Biochemist: The target is peptidyl-tRNA hydrolase from Saccharolobus islandicus: MVKMVIVVRSDIKMGKGKMAAQVAHAAVTLVISIINSNNSRWKEWLNEWLQQGQPKIVVKANSLDEIILRSKKAETMNLPFSIIEDAGKTQLEPGTITCLGIGPAPENLIDPITGDLKLL

The starting nanobody, numbered sequentially along its chain, is: DVQLVESGGGLVQAGGSLRLSCAASGFTFGILLHYWGRQAPGKGREWVSGILWRSGYPAYASSVKGRFTISRDNAKNTLYLQMNNLKPEDTALYYCARLYLDPTILRQFSYWGQGTQVTVSS

Structural biologist: Every structure and outcome here is a computed prediction, with no bench measurement behind it.

Biochemist: The first trial is A59I/L106T. Binder Ala59 rests on target Leu64, and binder Leu106 on target Thr29 and Ile32. Does this raise predicted binding?

Structural biologist: It doesn't; it lowers it sharply. Ile59 reaches target Leu64, Asp65 and Ile68, while Thr106 shifts to target Asn36. Binder Arg54 also loses its salt bridge to target Glu85. Extra bulk at one site and less at the other may unseat the binder.

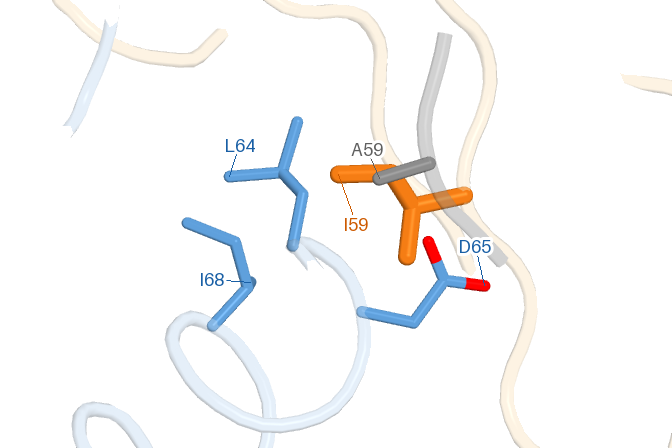
A59I beside target Leu64, Asp65 and Ile68, with the old side chain gray, the new orange and target residues blue. Here and below, any dashes link polar atoms that lie close in one sampled model; the text follows the consensus of the predictions, so the two can differ.

Biochemist: In L33Y/W53R/Q108E/S110D, binder Leu33 starts against target Ile68, and Trp53 has no steady partner. Binder Gln108 and Ser110 hydrogen-bond to the target's Ile83 backbone and Glu75, respectively. Are these swaps tolerated?

Structural biologist: No, much of the predicted affinity is lost, and the binder cannot be placed reliably. Two new acids near target Glu75 could be unfavorable, but that is inference.

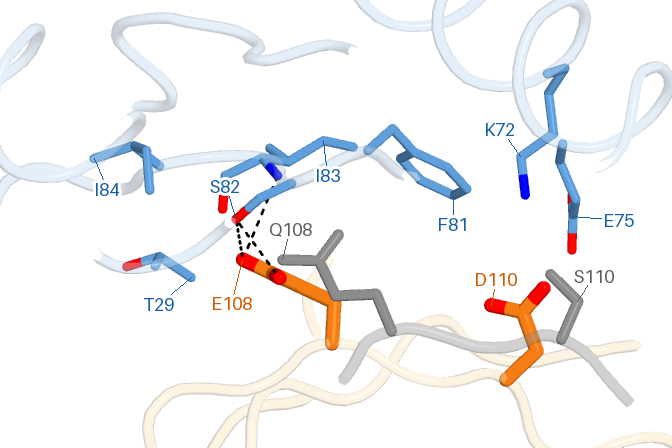
Q108E/S110D with target residues including Lys72, Glu75 and Ile83.

Biochemist: R54N/L99K/I105H/F109Y changes binder Arg54, paired with target Glu85; Leu99, on target Phe81; Ile105, on target Asn36; and Phe109, grazing target Glu75. Does it reduce binding?

Structural biologist: Yes, predicted binding falls steeply, with no dependable pose. Removing a salt bridge and putting a charge against an aromatic ring are both plausible costs.

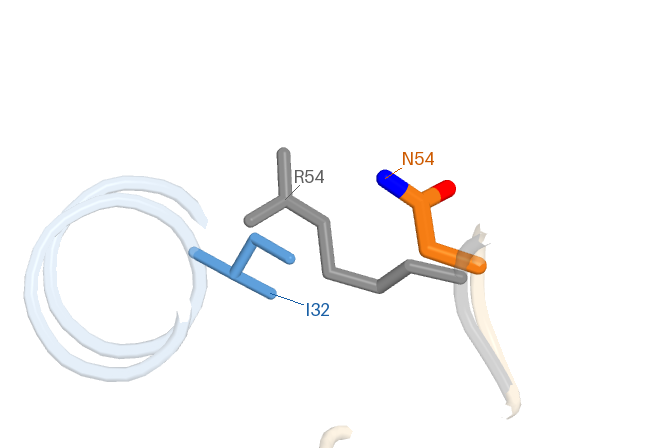
R54N with target Ile32, the old binder overlaid on the new pose.

Biochemist: In CDR3, Ile105 touches target Asn36 and hydrogen-bonds to it through the backbone, while Arg107 lies against target Ser33 and Ser37. Does I105L/R107I raise, lower or preserve binding?

Structural biologist: It raises predicted binding, and this becomes the parent sequence. Leu105 keeps both interactions, and Ile107 settles against target Ser33 and Asn36. The arginine had no salt bridge to lose, so a compact nonpolar side chain may suit this helix, though either swap could be responsible.

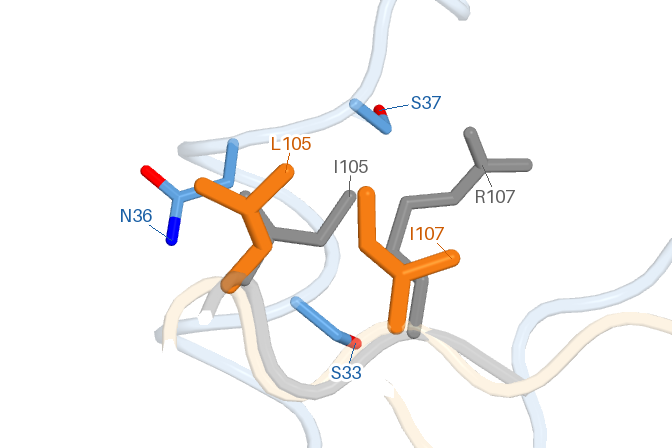
I105L/R107I beside target Ser33, Asn36 and Ser37.

Biochemist: L32Y/R54S/L105T/I107S replaces both new residues, plus binder Leu32, on target Glu85, and Arg54, on target Glu85, Pro94 and Gly95. Is it tighter or looser than the parent sequence?

Structural biologist: Far looser, by prediction. The new contacts are uncertain, but serine cannot reproduce arginine's salt bridge, and the smaller polar CDR3 residues offer less packing surface.

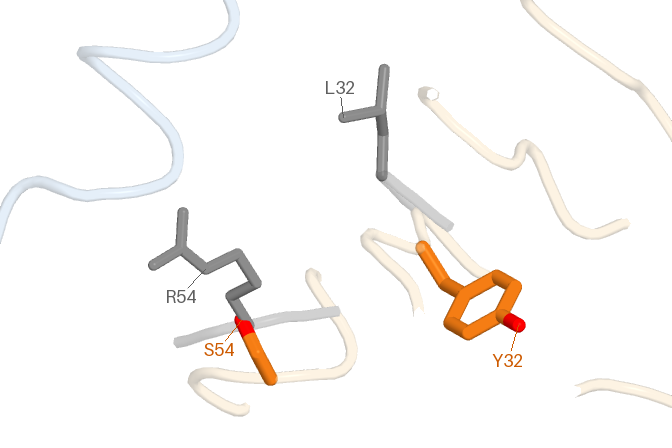
L32Y/R54S, with the old binder superimposed on the new pose.

Biochemist: Binder Leu52 touches target Leu64 and Ile97, and Leu106 still meets target Thr29 and Ile32. True or false: L52T/L106Y weakens binding.

Structural biologist: Probably true, though the prediction leaves some doubt. Thr52 keeps only target Ile97, while Tyr106 retains both partners. Binder Ser55 gains a hydrogen bond to the target's Gly95 backbone, but Ser110 loses its bond to target Glu75, and neighboring CDR3 packing thins. The larger ring may displace that loop.

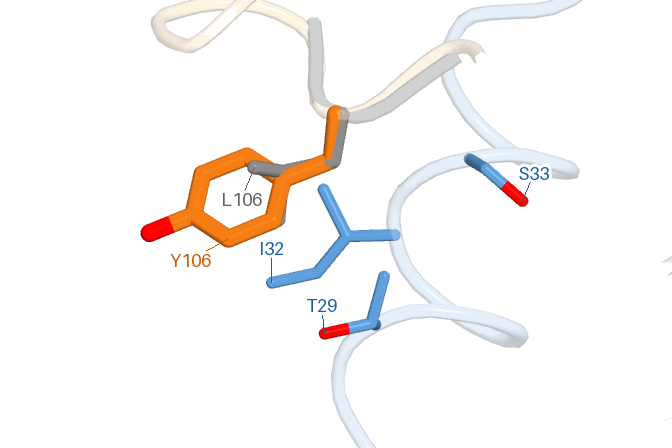
L106Y beside target Thr29, Ile32 and Ser33.

Biochemist: R54S/S55F/L106S/Q108L alters the binder's salt-bridging Arg54, helix-facing Leu106 and backbone-binding Gln108, plus Ser55, which skims target Pro94. Does it raise binding?

Structural biologist: It doesn't; predicted binding drops greatly, and no convincing arrangement emerges. Losing a charge pair, a nonpolar contact and a side-chain hydrogen bond together probably removes too much support.

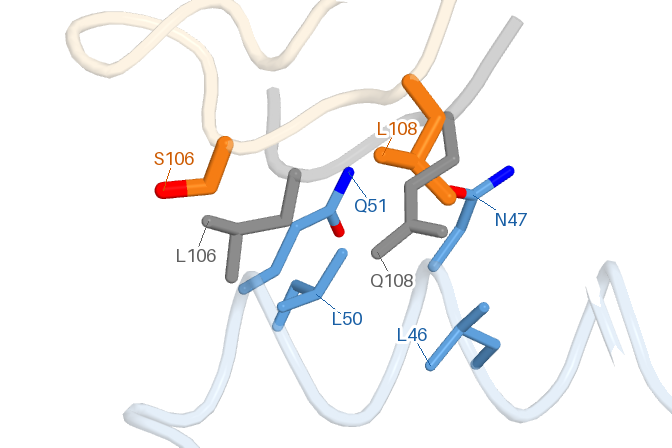
L106S/Q108L with target Leu46, Asn47, Leu50 and Gln51, the old binder overlaid on the new pose.

Biochemist: For L33V/L105H/L106Q/S110Y, the old residues meet target Ile68, Asn36, the Thr29 and Ile32 pair, and Glu75, in that order. Is it tolerated without loss of affinity?

Structural biologist: No, the computed loss is large, and the pose is too uncertain to read. Three leucines become smaller or more polar, which may weaken packing on both target helices.

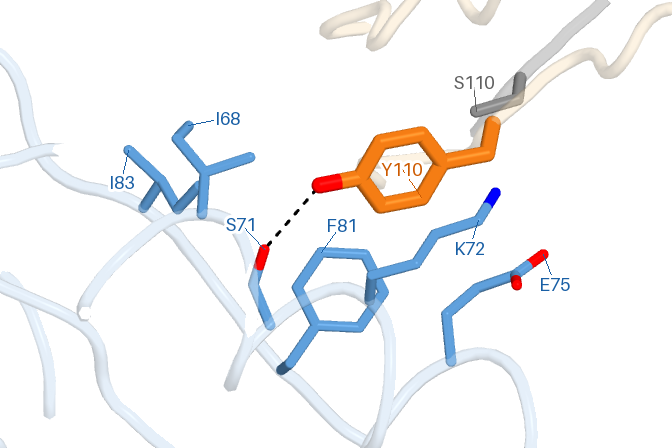
S110Y among target residues including Lys72, Glu75 and Phe81.

Biochemist: Binder Phe29 has no consistent target contact, and Thr104 only brushes target Asn36. Does F29S/T104V reduce binding?

Structural biologist: Yes, it greatly reduces modelled binding. Ser29 and Val104 are just as peripheral, yet binder Trp47 loses target Leu69 and Lys72, and binder Leu52 loses target Leu64. Contacts at the swapped sites don't explain that shift.

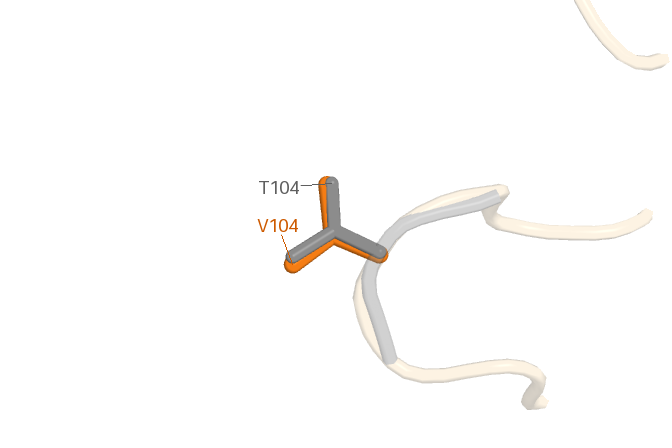
The binder's T104V swap in close-up.

Biochemist: Binder Arg54 pairs with target Glu85, and Gln108 lies along target Ser82 and Ile83, bonding to the latter's backbone. Does R54L/Q108V raise, lower or preserve binding?

Structural biologist: It lowers predicted binding severely, leaving no trustworthy pose. Neither nonpolar side chain can make those polar bonds, suggesting that at least one matters a great deal.

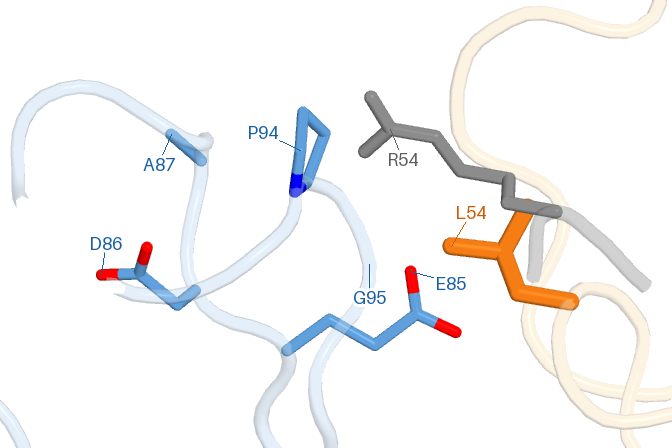
R54L with target Glu85, Asp86, Ala87, Pro94 and Gly95.

Biochemist: L33Y/I107R/Q108E/S110D restores arginine where binder Ile107 touches target Ser33 and Asn36, and revisits the residues contacting target Ile68, Ile83 and Glu75. Tighter or looser than the parent sequence?

Structural biologist: Much looser in the prediction, again without a reliable placement. L33Y/Q108E/S110D has now fared badly with different companions. Crowding at target Ile68 or repulsion near target Glu75 could contribute, but neither is isolated.

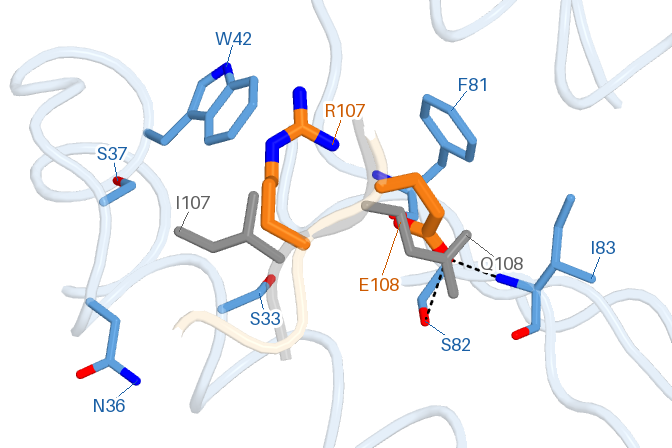
I107R/Q108E with target residues including Ser33, Asn36, Ser82 and Ile83.

Biochemist: Consider H34M/L52T/Y57S/L101Q. Binder His34 and Leu101 lack steady contacts, Leu52 touches target Leu64 and Ile97, and Tyr57 shares that Leu64. True or false: binding weakens.

Structural biologist: False, predicted binding is slightly stronger, making this the parent sequence. Thr52 keeps both partners, Ser57 only grazes target Leu64, Gln101 brushes target Thr29 and Ile83, and Met34 has no steady partner. Binder Ile107 adds target Ser37, while binder Tyr35 loses a hydrogen bond to target Lys72. These mixed changes don't clearly explain the gain.

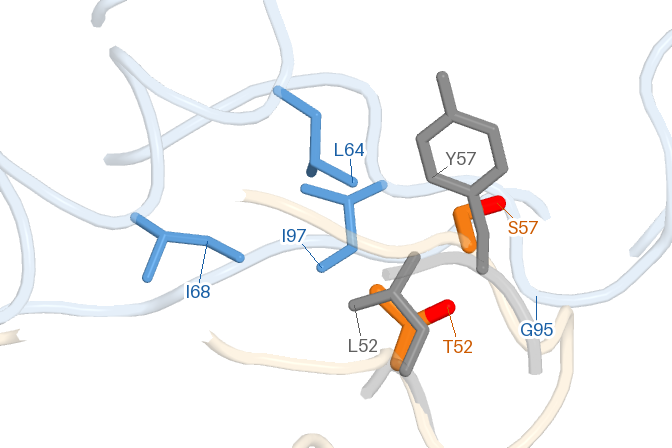
L52T/Y57S beside target Leu64, Ile68, Gly95 and Ile97.

Biochemist: In F29S/I31V/T104V/F109E, binder Phe29 and Ile31 start without stable contacts, while Thr104 and Phe109 skim target Asn36 and Glu75, respectively. Does it raise binding?

Structural biologist: It does, by prediction, and all four swaps enter the parent sequence. The new residues remain peripheral. Binder Tyr35 regains its bond to target Lys72, although Thr52 and Gln108 on the binder lose some packing. The effect may be indirect. F29S/T104V was harmful earlier, so its effect appears to depend on the surrounding sequence.

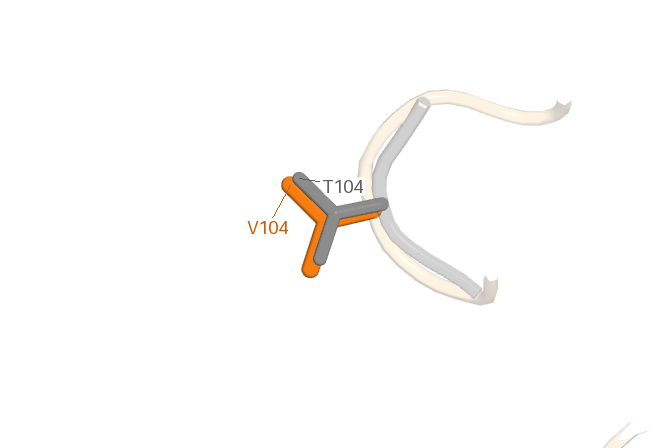
A close view of T104V on the binder.

Biochemist: W53S/L106Y/I107P/S110D changes binder Trp53, still without a steady partner; Leu106, on target Thr29 and Ile32; Ile107, on target Ser33, Asn36 and Ser37; and Ser110, bonded to target Glu75. Is it tolerated?

Structural biologist: No, predicted affinity is lost. Tyr106 moves to target Asn36, and Pro107 meets target Ser33, Ser37 and Trp42. Asp110 forms a salt bridge with target Lys72 but sits near target Glu75. That repulsion and the lost leucine packing may outweigh the new pairing.

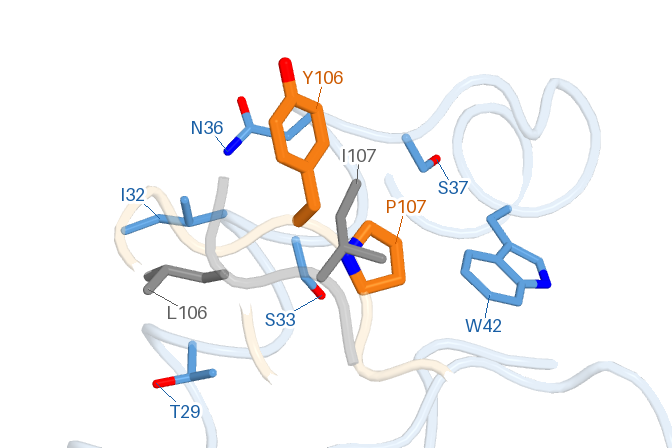
L106Y/I107P with target Thr29, Ile32, Ser33, Asn36, Ser37 and Trp42.

Biochemist: Binder Thr52 touches target Ile97, Ser55 skims the target loop around Gly95, Leu105 holds target Asn36, and Gln108 engages target Ser82 and Ile83. Does T52W/S55Q/L105T/Q108I reduce binding?

Structural biologist: Yes, the expected reduction is large. Trp52 spreads across target Leu64, Ile67, Ile68, Ile83 and Ile97, Gln55 stays marginal, and Thr105 keeps leucine's contacts. However, Ile108 touches target Phe81 without glutamine's hydrogen bond, and binder Trp47 loses target Asp65, Leu69 and Lys72. The new tryptophan may gain its contacts by prying the framework away.

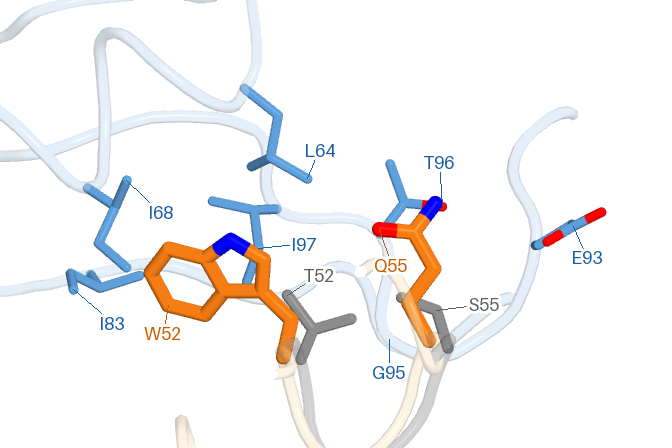
T52W/S55Q with target residues including Leu64, Ile68, Gly95 and Ile97.

Biochemist: W53R/L99E/L106G/Q108L replaces binder Leu99, on target Phe81 and Ile83, along with the binder's unengaged Trp53, helix-facing Leu106 and backbone-binding Gln108. Does it raise, lower or preserve binding?

Structural biologist: It lowers computed binding markedly. Glu99 pairs with target Lys72 but approaches target Glu75, Gly106 hardly reaches the helix, Leu108 rests on target Phe81, and Arg53 stays unengaged. Binder Tyr35 and Trp47 lose contacts too. A salt bridge beside a like charge seems poor compensation for the packing and hydrogen bonds given up.

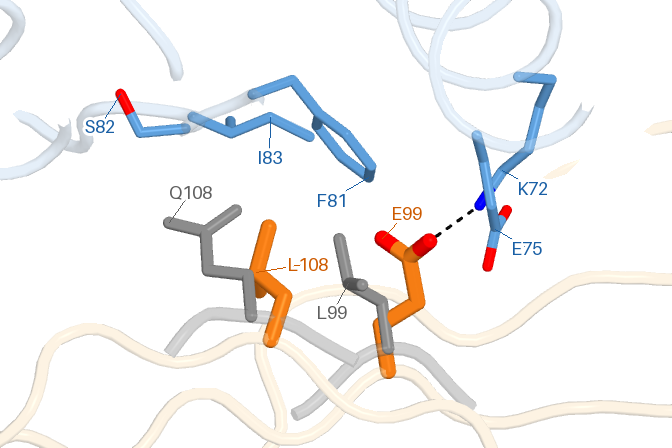
L99E/Q108L beside target Lys72, Glu75, Phe81, Ser82 and Ile83.

Biochemist: Which design is best overall?

Structural biologist: The one combining I105L/R107I, H34M/L52T/Y57S/L101Q and F29S/I31V/T104V/F109E. It has a confidently modelled interface and is predicted to bind far better than the start: DVQLVESGGGLVQAGGSLRLSCAASGFTSGVLLMYWGRQAPGKGREWVSGITWRSGSPAYASSVKGRFTISRDNAKNTLYLQMNNLKPEDTALYYCARLYQDPVLLIQESYWGQGTQVTVSS

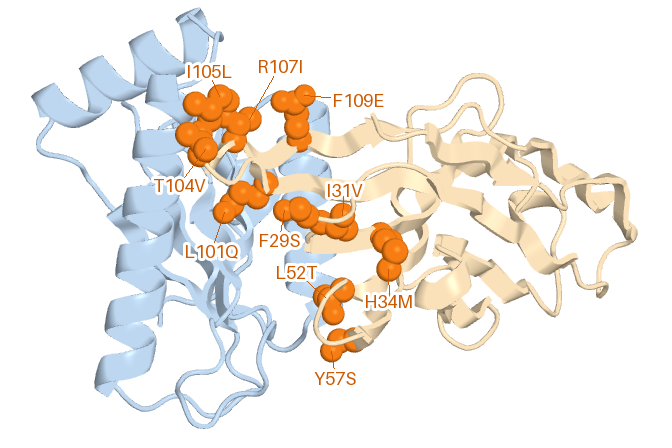
The final complex, with the target pale blue, the binder pale orange and side chains that differ from the start as orange spheres.

Biochemist: What does this target want from a binder?

Structural biologist: The predictions favor nonpolar packing held in place by specific polar bonds. Binder Leu33 and Trp47 cover the target helix around Ile68, Leu99 covers target Phe81 and Ile83, and Leu106 fits target Thr29 and Ile32. Aliphatic residues at binder positions 105 and 107 suit the surface around target Asn36, and threonine suffices at binder position 52.

They also favor keeping binder Arg54 for target Glu85, Gln108 for the target's Ile83 backbone, and neutral Ser110 for target Glu75. Binder Tyr35 bonds to target Lys72, while the binder's Lys65 and Tyr60 backbone hold target Asp65.

They disfavor combinations that remove binder Arg54, Leu106 or Gln108, or put acids at binder positions 99, 108 or 110, although glutamate is accommodated at 109. Because the swaps come in groups, each single-position preference remains an inference.